Side-chain replacements in an antibody against an SCP2 domain

The target, an SCP2 domain-containing protein from Paracoccaceae: MSAILEHAVARLSQKIAKFDGVIKFSIIDEGEILLDQKGVRIEGGPSQATLTASADVFEKILLSELNAMTAYMSGKLQINGDMSVVMRLARALSA

The starting antibody Fv: VH: QVQLQQPGAELVKPGASVKLSCKASGYTFTSYWMHWVKQRPGRGLEWIGRIFPKNDETAYNEKFKSKATLQVDKPSSTAYMQLSSLTSEDSAVYYCARTSDDDYYGLAYWGQGTTLTVSS VL: QAVVTQESALTTSPGETVTLTCRSSTGAVTEGQLPNWVQEKPDHLFTGLIGGTTYRLPGVPARFSGSLIGDKAALTITGGQTEDEAIYFCALTSITDQVFGGGTKLTVL

Predicted starting complex, target first:
């Protein structure tokens, strides 16, 4: 079990407690985190969208050191699935 | 050094299809989005779409979804844009452009453009 | 579909400071729209100038700077040069689209 995943869950939980949708965060070489109406947890499974990046890239985004759209447009963040759900997540995290 | 090479001109007949090329060198081709842009006199620049060569992910301007198809050939580091059902409205200069290296988005590197002429 | 608006033409003189603006029909321009600037010189020579609102791309002279001013993205040329006579395009970006402005023709007299 990755300490990086445990820290990622803690940090993401501080930004968003729950979400009306199912988002999966795939952290390269570490594992998966799920965000839904039940909250944030280390869990795989089906999702409406999956965000894939390195732990470093996700950390920079959460610390507001790297803009998420910049990461996507530069190829450091990959997005698979329902883009409308991702856009709702982006708005929720910007509040 | 980053280079994007495009043929200077293409002459095609109405109703035909054409496949425009953009050969990339000087960087890891699969790691960066490649964008395509149309320029007509008096109409400025129009973004056509982009492709991520690693996984073939694409995004298109809605106006061009039925007109343009973006593809890559990874072994040759070449991006392609196919334009179908050509009309005189497709006569333009077409550019490929690559995003910047750093944490800030911009279209840093541009090809010299291909002048497409659609003529009977 | 957003419309991105720029001044159609501006005139300046060598040594003067000029600011070009970039406005969105959907509201105030934000950093999340990734405002970026491109220069077109004669013979269709395109060069990226500014990325991510403020970042000067490699090789771009220090006289070029980007910012947000009020509701707009801005490109400022401090101490303009005669070789800065060109067409300048801004672009605003979303996950599914990228929209260029109409371009500003800058004349340096």
């Amino acid at each position: 079990m990755s300490a990086i995943l445990e820290h990622a869950v803690a940090r993401l939980s501080q930004k968003i407690a729950k979400f009306d949708g199912v988002i999966k965060f795939s952290i390269i070489d570490e594992g998966e985190i799920l965000l839904d109406q039940k909250g944030v947890r280390i869990e795989g499974g089906p999702s409406q969208a999956t965000l894939t990046a390195s732990a470093d890239v996700f950390e920079k985004i959460l610390l507001s050191e790297l803009n998420a759209m910049t990461a996507y447009m530069s190829g450091k963040l990959q997005i698979n699935g329902d883009m409308s759900v991702v856009m709702r997540l982006a708005r929720a995290l910007s509040a | 050094q980053v280079q994007l090479q495009q043929p200077g001109a293409e002459l095609v007949k109405p109703g035909a299809s054409v496949k425009l090329s953009c050969k990339a060198s000087g960087y890891t081709f699969t790691s960066y989005w490649m964008h395509w842009v149309k320029q007509r006199p008096g109409r400025g620049l129009e973004w056509i779409g982009r492709i991520f060569p690693k996984n073939d992910e694409t995004a298109y301007n809605e106006k061009f979804k039925s007109k343009a198809t973006l593809q890559v050939d990874k072994p040759s580091s070449t991006a392609y844009m196919q334009l179908s059902s050509l009309t005189s409205e497709d006569s333009a200069v077409y550019y490929c452009a690559r995003t910047s290296d750093d944490d800030y988005y911009g279209l840093a590197y541009w090809g010299q453009g291909t002048t497409l002429t659609v003529s009977s | 579909q957003a419309v991105v608006t720029q001044e159609s033409a501006l005139t300046t003189s060598p040594g003067e400071t000029v600011t070009l603006t970039c406005r969105s029909s959907t509201g105030a321009v934000t950093e999340g729209q990734l405002p970026n600037w491109v220069q077109e010189k004669p013979d269709h020579l395109f060069t990226g100038l500014i990325g991510g609102t403020t970042y000067r791309l490699p090789g771009v002279p220090a006289r070029f700077s980007g910012s947000l001013i009020g509701d707009k993205a801005a490109l400022t040329i401090t101490g303009g040069q005669t070789e800065d006579e060109a067409i300048y395009f801004c672009a605003l970006t979303s996950i599914t689209d990228q929209v260029f402005g109409g371009g500003t023709k800058l004349t340096v007299l």

The site centres on the target's helical stretch from Met69 to Met73. VH Trp33, Arg50 and Tyr105 and VL Leu34 and Thr93 gather around target Met73, while VH Trp33 and Glu57 hydrogen-bond to target Tyr72. Antibody residues are marked VH or VL and numbered sequentially along each chain. Both the structures and the verdicts on binding are computed, not measured.

What does VH D102G+Y105R do to affinity for the target?

Result: It reduces predicted affinity, so the starting design stays. VH Asp102 only grazes target Lys76, whereas VH Tyr105 rests against target Met73. The mutant cannot be placed reliably. Trading an aromatic ring for a charge beside methionine may be the cost, but the two replacements are not separated here.

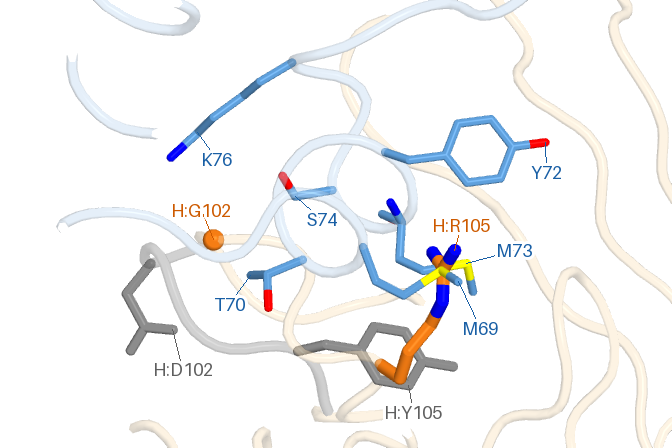
VH D102G+Y105R, overlaid on the earlier pose near target Met73 and Lys76, with old side chains gray, new ones orange and target residues blue. In every panel, a dashed line is a polar contact in that particular model; the text follows the consensus of the predictions, so the two can differ.

What is the net effect on binding of VL I95W?

Result: A predicted net gain, and the replacement is kept. In CDR-L3, isoleucine contacts target Met69, Tyr72 and Met83. Tryptophan retains these and reaches Ala68, Ile79, Met87 and Ala90 as well. Its broad ring probably fills a hydrophobic hollow that isoleucine only partly covers.

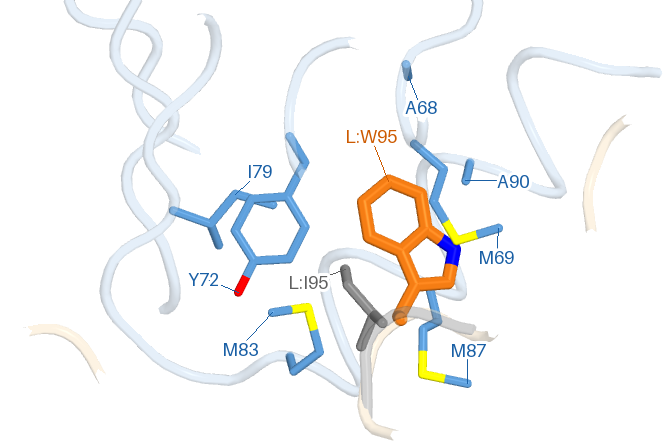
VL I95W among target Met69, Tyr72, Ile79, Met83 and Met87.

How would you characterise the impact of VH D103H on the bound state?

Result: The modelled bound state is destabilised, and aspartate stays. This CDR-H3 residue lies against target Leu66 and forms a salt bridge with Lys76. Histidine yields no dependable pose, plausibly because it lacks the negative charge that pairs with lysine.

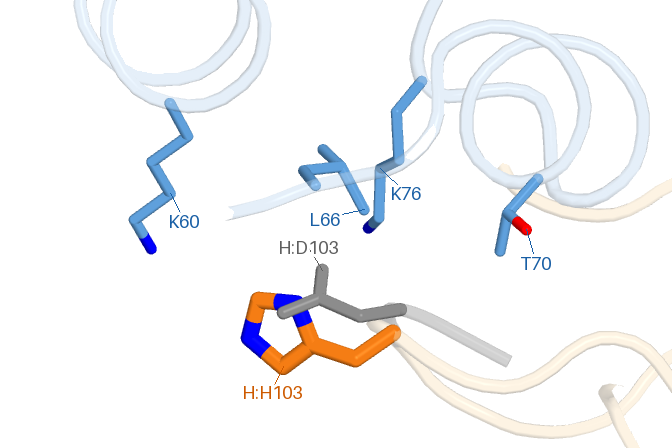
VH D103H with target Lys60, Leu66 and Lys76.

What happens to affinity with VH F52N + VL W95I?

Result: Predicted affinity falls sharply, and neither replacement is kept. VH Phe52 covers target Gly75 and Gln78, and VL Trp95 spans the hydrophobic hollow. With both rings gone, the pose is uncertain. Undoing the earlier tryptophan gain probably contributes; the share due to VH Asn52 is unknown.

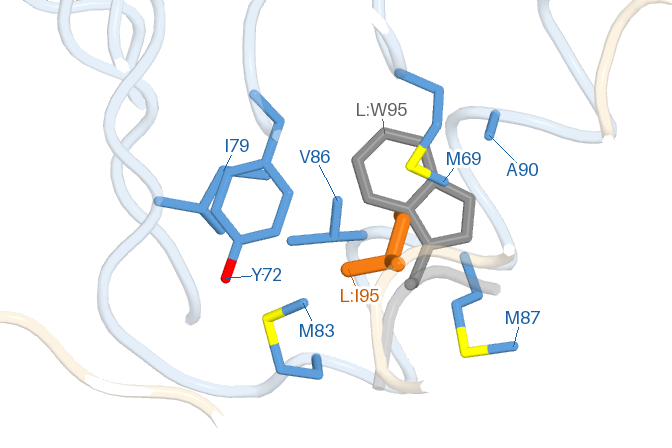
VL W95I with target Met69, Tyr72, Met83 and Met87.

On balance, how does binding change when the best design so far receives VH D102G + VL S94T?

Result: A net gain is computed, and both are carried forward. VH Asp102 only brushes target Ser74 and Lys76, but glycine makes a backbone hydrogen bond to Lys76, perhaps because its flexibility lets the loop settle closer. VL 94 skims target Met69 as either serine or threonine. The new bond is a plausible explanation, though neither replacement is tested alone.

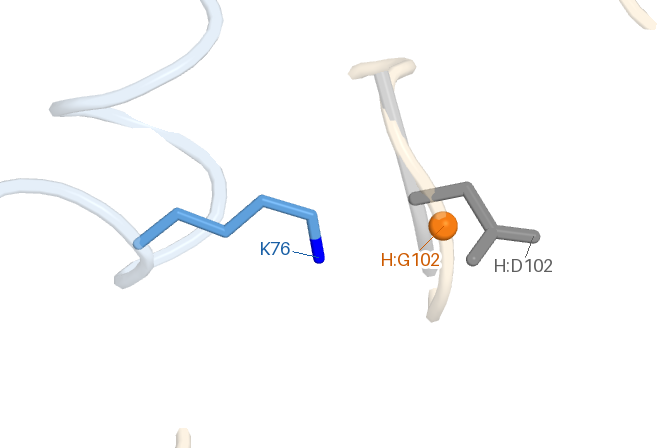
VH D102G beside target Lys76.

How does the bound state respond to VH Y105W?

Result: It is strongly destabilised in the prediction, so tyrosine stays. Tyrosine sits against target Met73, while the tryptophan mutant has no trustworthy placement. With so many antibody residues around that methionine, there may be no room for a larger ring.

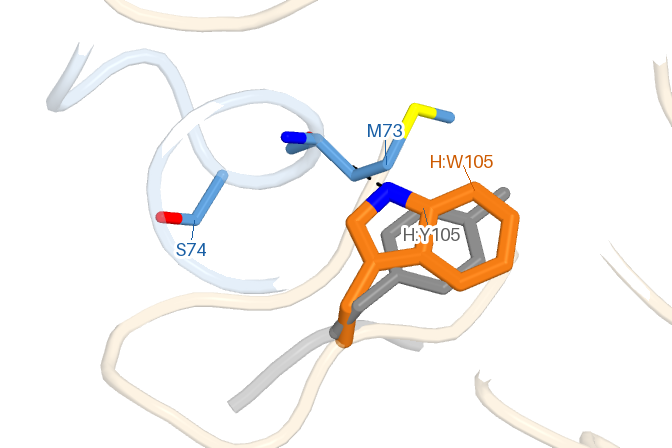
VH Y105W beside target Met73 and Ser74.

What does VL T96W do to affinity?

Result: It reduces expected affinity and is dropped. Threonine and tryptophan alike make only glancing contact with target Met83, so the bulk buys no packing. The hydrogen bond from VH Gly102 to target Lys76 also disappears, suggesting a disturbance that spreads across the interface.

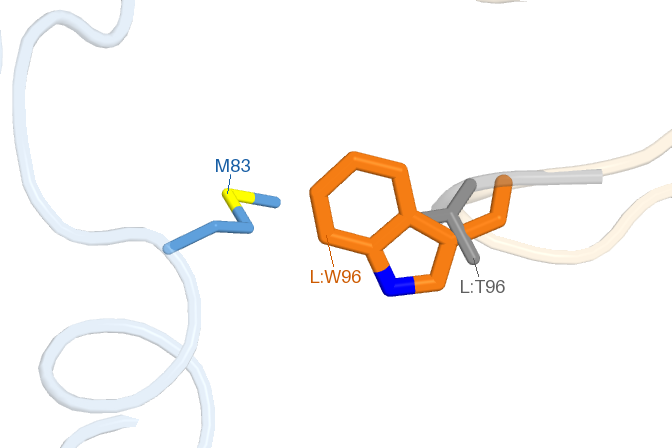
VL T96W near target Met83.

What is the net effect of VL T94V on binding?

Result: Essentially no net effect is predicted, and threonine stays. Valine, similar in shape but without the hydroxyl, gives up a faint contact with target Met69. VL Trp95 also loses its packing against target Ala68, Met69 and Tyr72. The contacts do not explain why the outcome holds level.

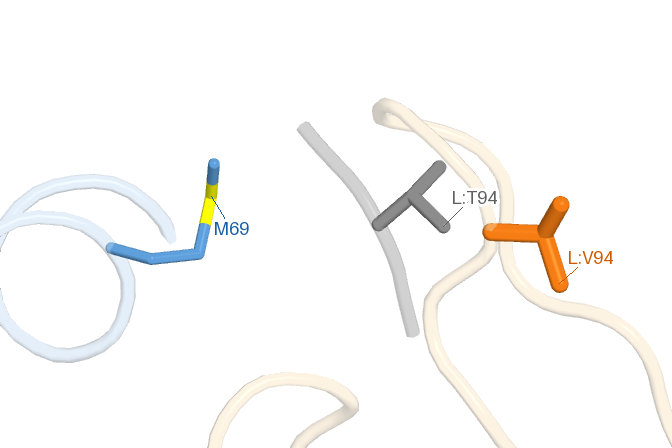
VL T94V near target Met69.

How would you describe the bound state after VH E57D?

Result: It is stabilised in the model, and this mutant becomes the best design so far. In CDR-H2, both acids hydrogen-bond to target Tyr72 and lie against it, so the contacts alone do not explain the gain. Aspartate, one carbon shorter, may hold the same bond with less flexibility to surrender.

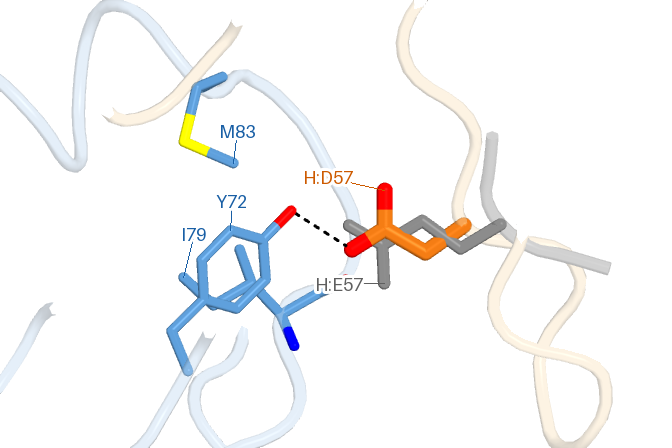
VH E57D with target Tyr72, Ile79 and Met83.

Where does VH G102R+Y105L take affinity?

Result: Steeply down, by prediction, and both are discarded. VH Gly102 supplies the backbone bond to target Lys76, and VH Tyr105 the ring against target Met73. No reliable pose emerges for the mutant. Arginine may restrict the loop and leucine may fit less well than tyrosine, but their effects cannot be disentangled.

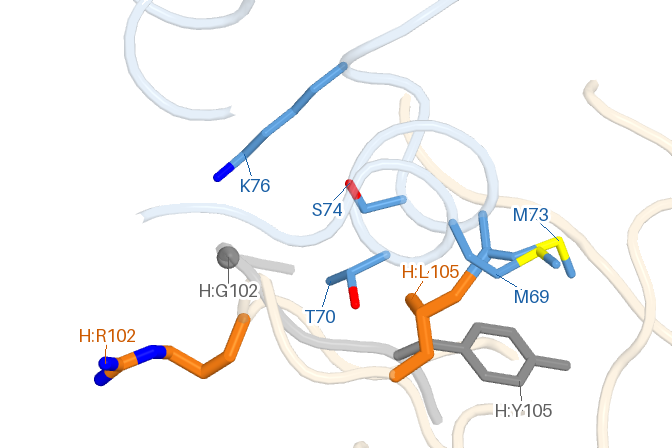
VH G102R+Y105L with target Met73, Ser74 and Lys76.

What is the overall effect on binding of VH T99V + VL T93A?

Result: A predicted net gain, and both are kept. VH Thr99 grazes target Met73, and valine grazes Ser74 too. VL Thr93 packs against target Met73, whereas alanine only brushes it and Met69. Elsewhere, VL Trp95 gains target Val86, while VH Asp57 stops packing against target Tyr72 but keeps its hydrogen bond. Removing hydroxyls near the methionine may let the surfaces settle differently; neither replacement can claim sole credit.

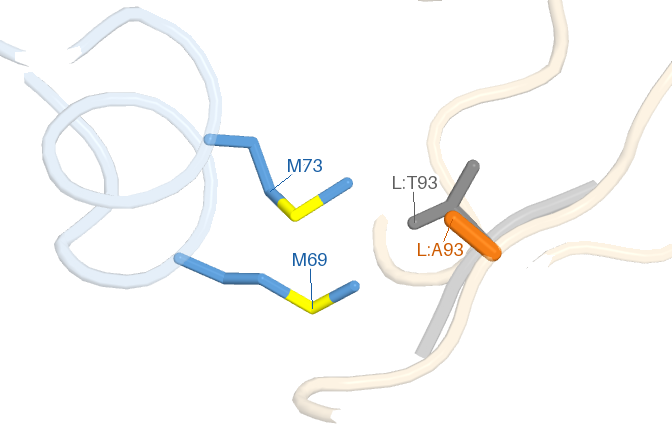
VL T93A beside target Met69 and Met73.

What impact does VH D103A + VL G32W have on the bound state?

Result: The computed bound state is destabilised, and the pair is dropped. VH Asp103, now salt-bridged to target Lys60 and still against Leu66, becomes an alanine that merely skims Leu66, Thr70 and Ser74. VL Gly32 hardly reaches target Met69, while tryptophan packs against it and Asn67. VL Trp95 loses target Val86. The added packing apparently cannot repay these losses, consistent with the earlier sign that the acid matters.

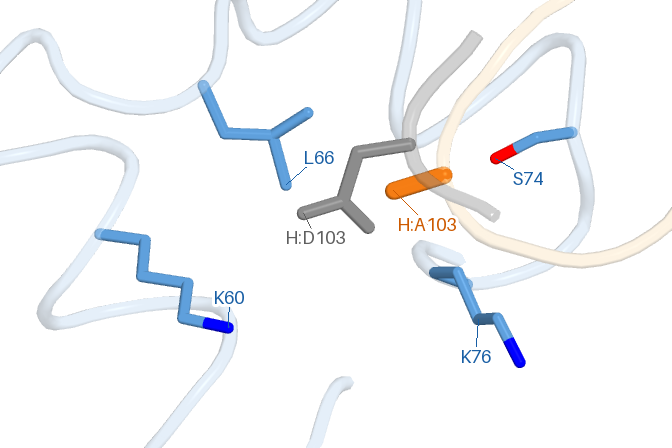
VH D103A with target Lys60, Leu66, Ser74 and Lys76.

What does VH R50Y + VL L34F do to affinity?

Result: It greatly reduces predicted affinity, and neither is kept. VH Arg50 contacts target Met73, and VL Leu34 lies across target Met69, Thr70 and Met73. The mutant's placement is uncertain; two rigid rings may crowd this part of the helix.

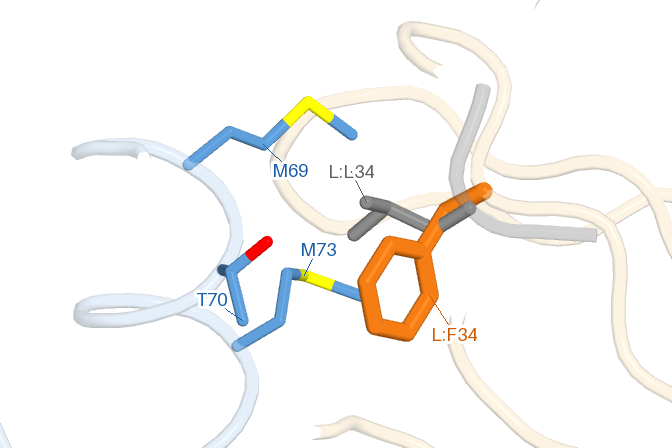
VL L34F, overlaid on the earlier pose, with target Met69, Thr70 and Met73.

What is the net effect on binding of VL L34F alone?

Result: A large predicted loss, so leucine stays in CDR-L1. Phenylalanine keeps target Met69 and Thr70 but loses Met73, suggesting that branched leucine follows the helix better than a flat ring. This replacement could account for the preceding loss, leaving the effect of VH R50Y unknown.

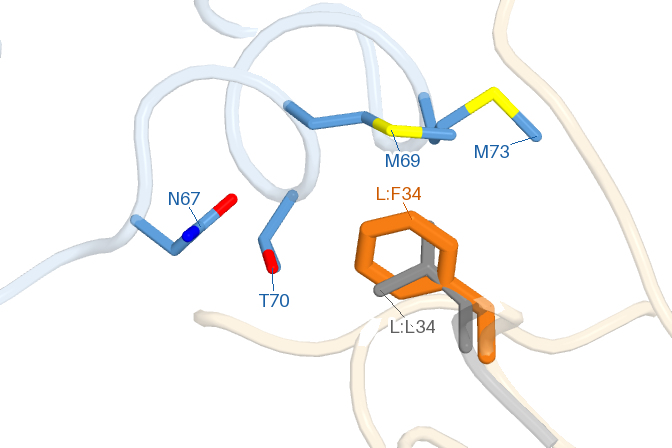
VL L34F with target Asn67, Met69, Thr70 and Met73.

How would you characterise the impact of VL W95Q on the bound state?

Result: The modelled bound state is severely destabilised, and tryptophan stays. Its ring contacts target Ala68, Met69, Tyr72, Ile79, Met83, Val86 and Met87; glutamine only grazes Met69. A smaller, polar side chain presumably leaves the hydrophobic hollow unfilled.

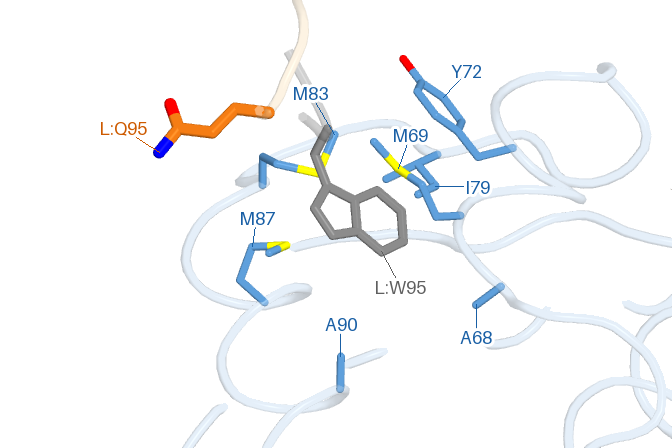
VL W95Q with target Met69, Tyr72, Ile79, Met83 and Met87.

The best design overall carries VH E57D+T99V+D102G and VL T93A+S94T+I95W. It is predicted to bind far better than the start, and its interface is modelled with confidence.

Its sequence: VH: QVQLQQPGAELVKPGASVKLSCKASGYTFTSYWMHWVKQRPGRGLEWIGRIFPKNDDTAYNEKFKSKATLQVDKPSSTAYMQLSSLTSEDSAVYYCARVSDGDYYGLAYWGQGTTLTVSS VL: QAVVTQESALTTSPGETVTLTCRSSTGAVTEGQLPNWVQEKPDHLFTGLIGGTTYRLPGVPARFSGSLIGDKAALTITGGQTEDEAIYFCALATWTDQVFGGGTKLTVL

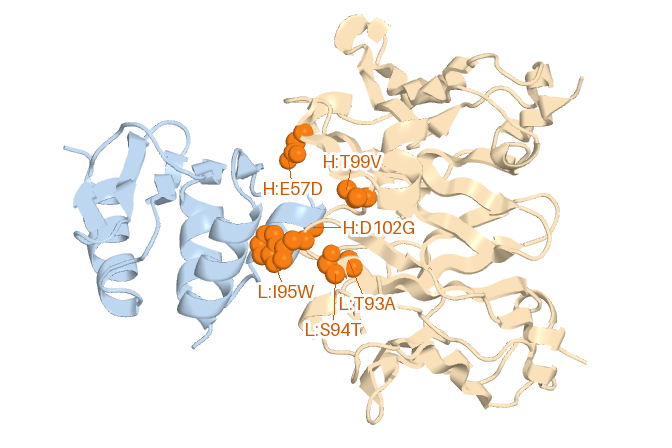
The final complex, with the target pale blue, the antibody pale orange and side chains that differ from the start as orange spheres.

For this target, the predictions favor tryptophan at VL 95, filling the hollow lined by target Met69, Tyr72, Ile79, Met83 and Met87. Around target Met73 they favor a close fit, with leucine at VL 34 and tyrosine at VH 105. They also favor two aspartates: VH Asp57 to hydrogen-bond with target Tyr72, and VH Asp103 to pair with a target lysine. VH Trp33, Arg50 and Phe52 complete the interface, though none is tested alone. VH Gly102 with VL Thr94, and VH Val99 with VL Ala93, are supported only as pairs.

The predictions argue against a smaller or polar residue at VL 95, removing the charge at VH 103, enlarging VL 34 or VH 105, and adding bulk at VL 96, where it finds little to touch.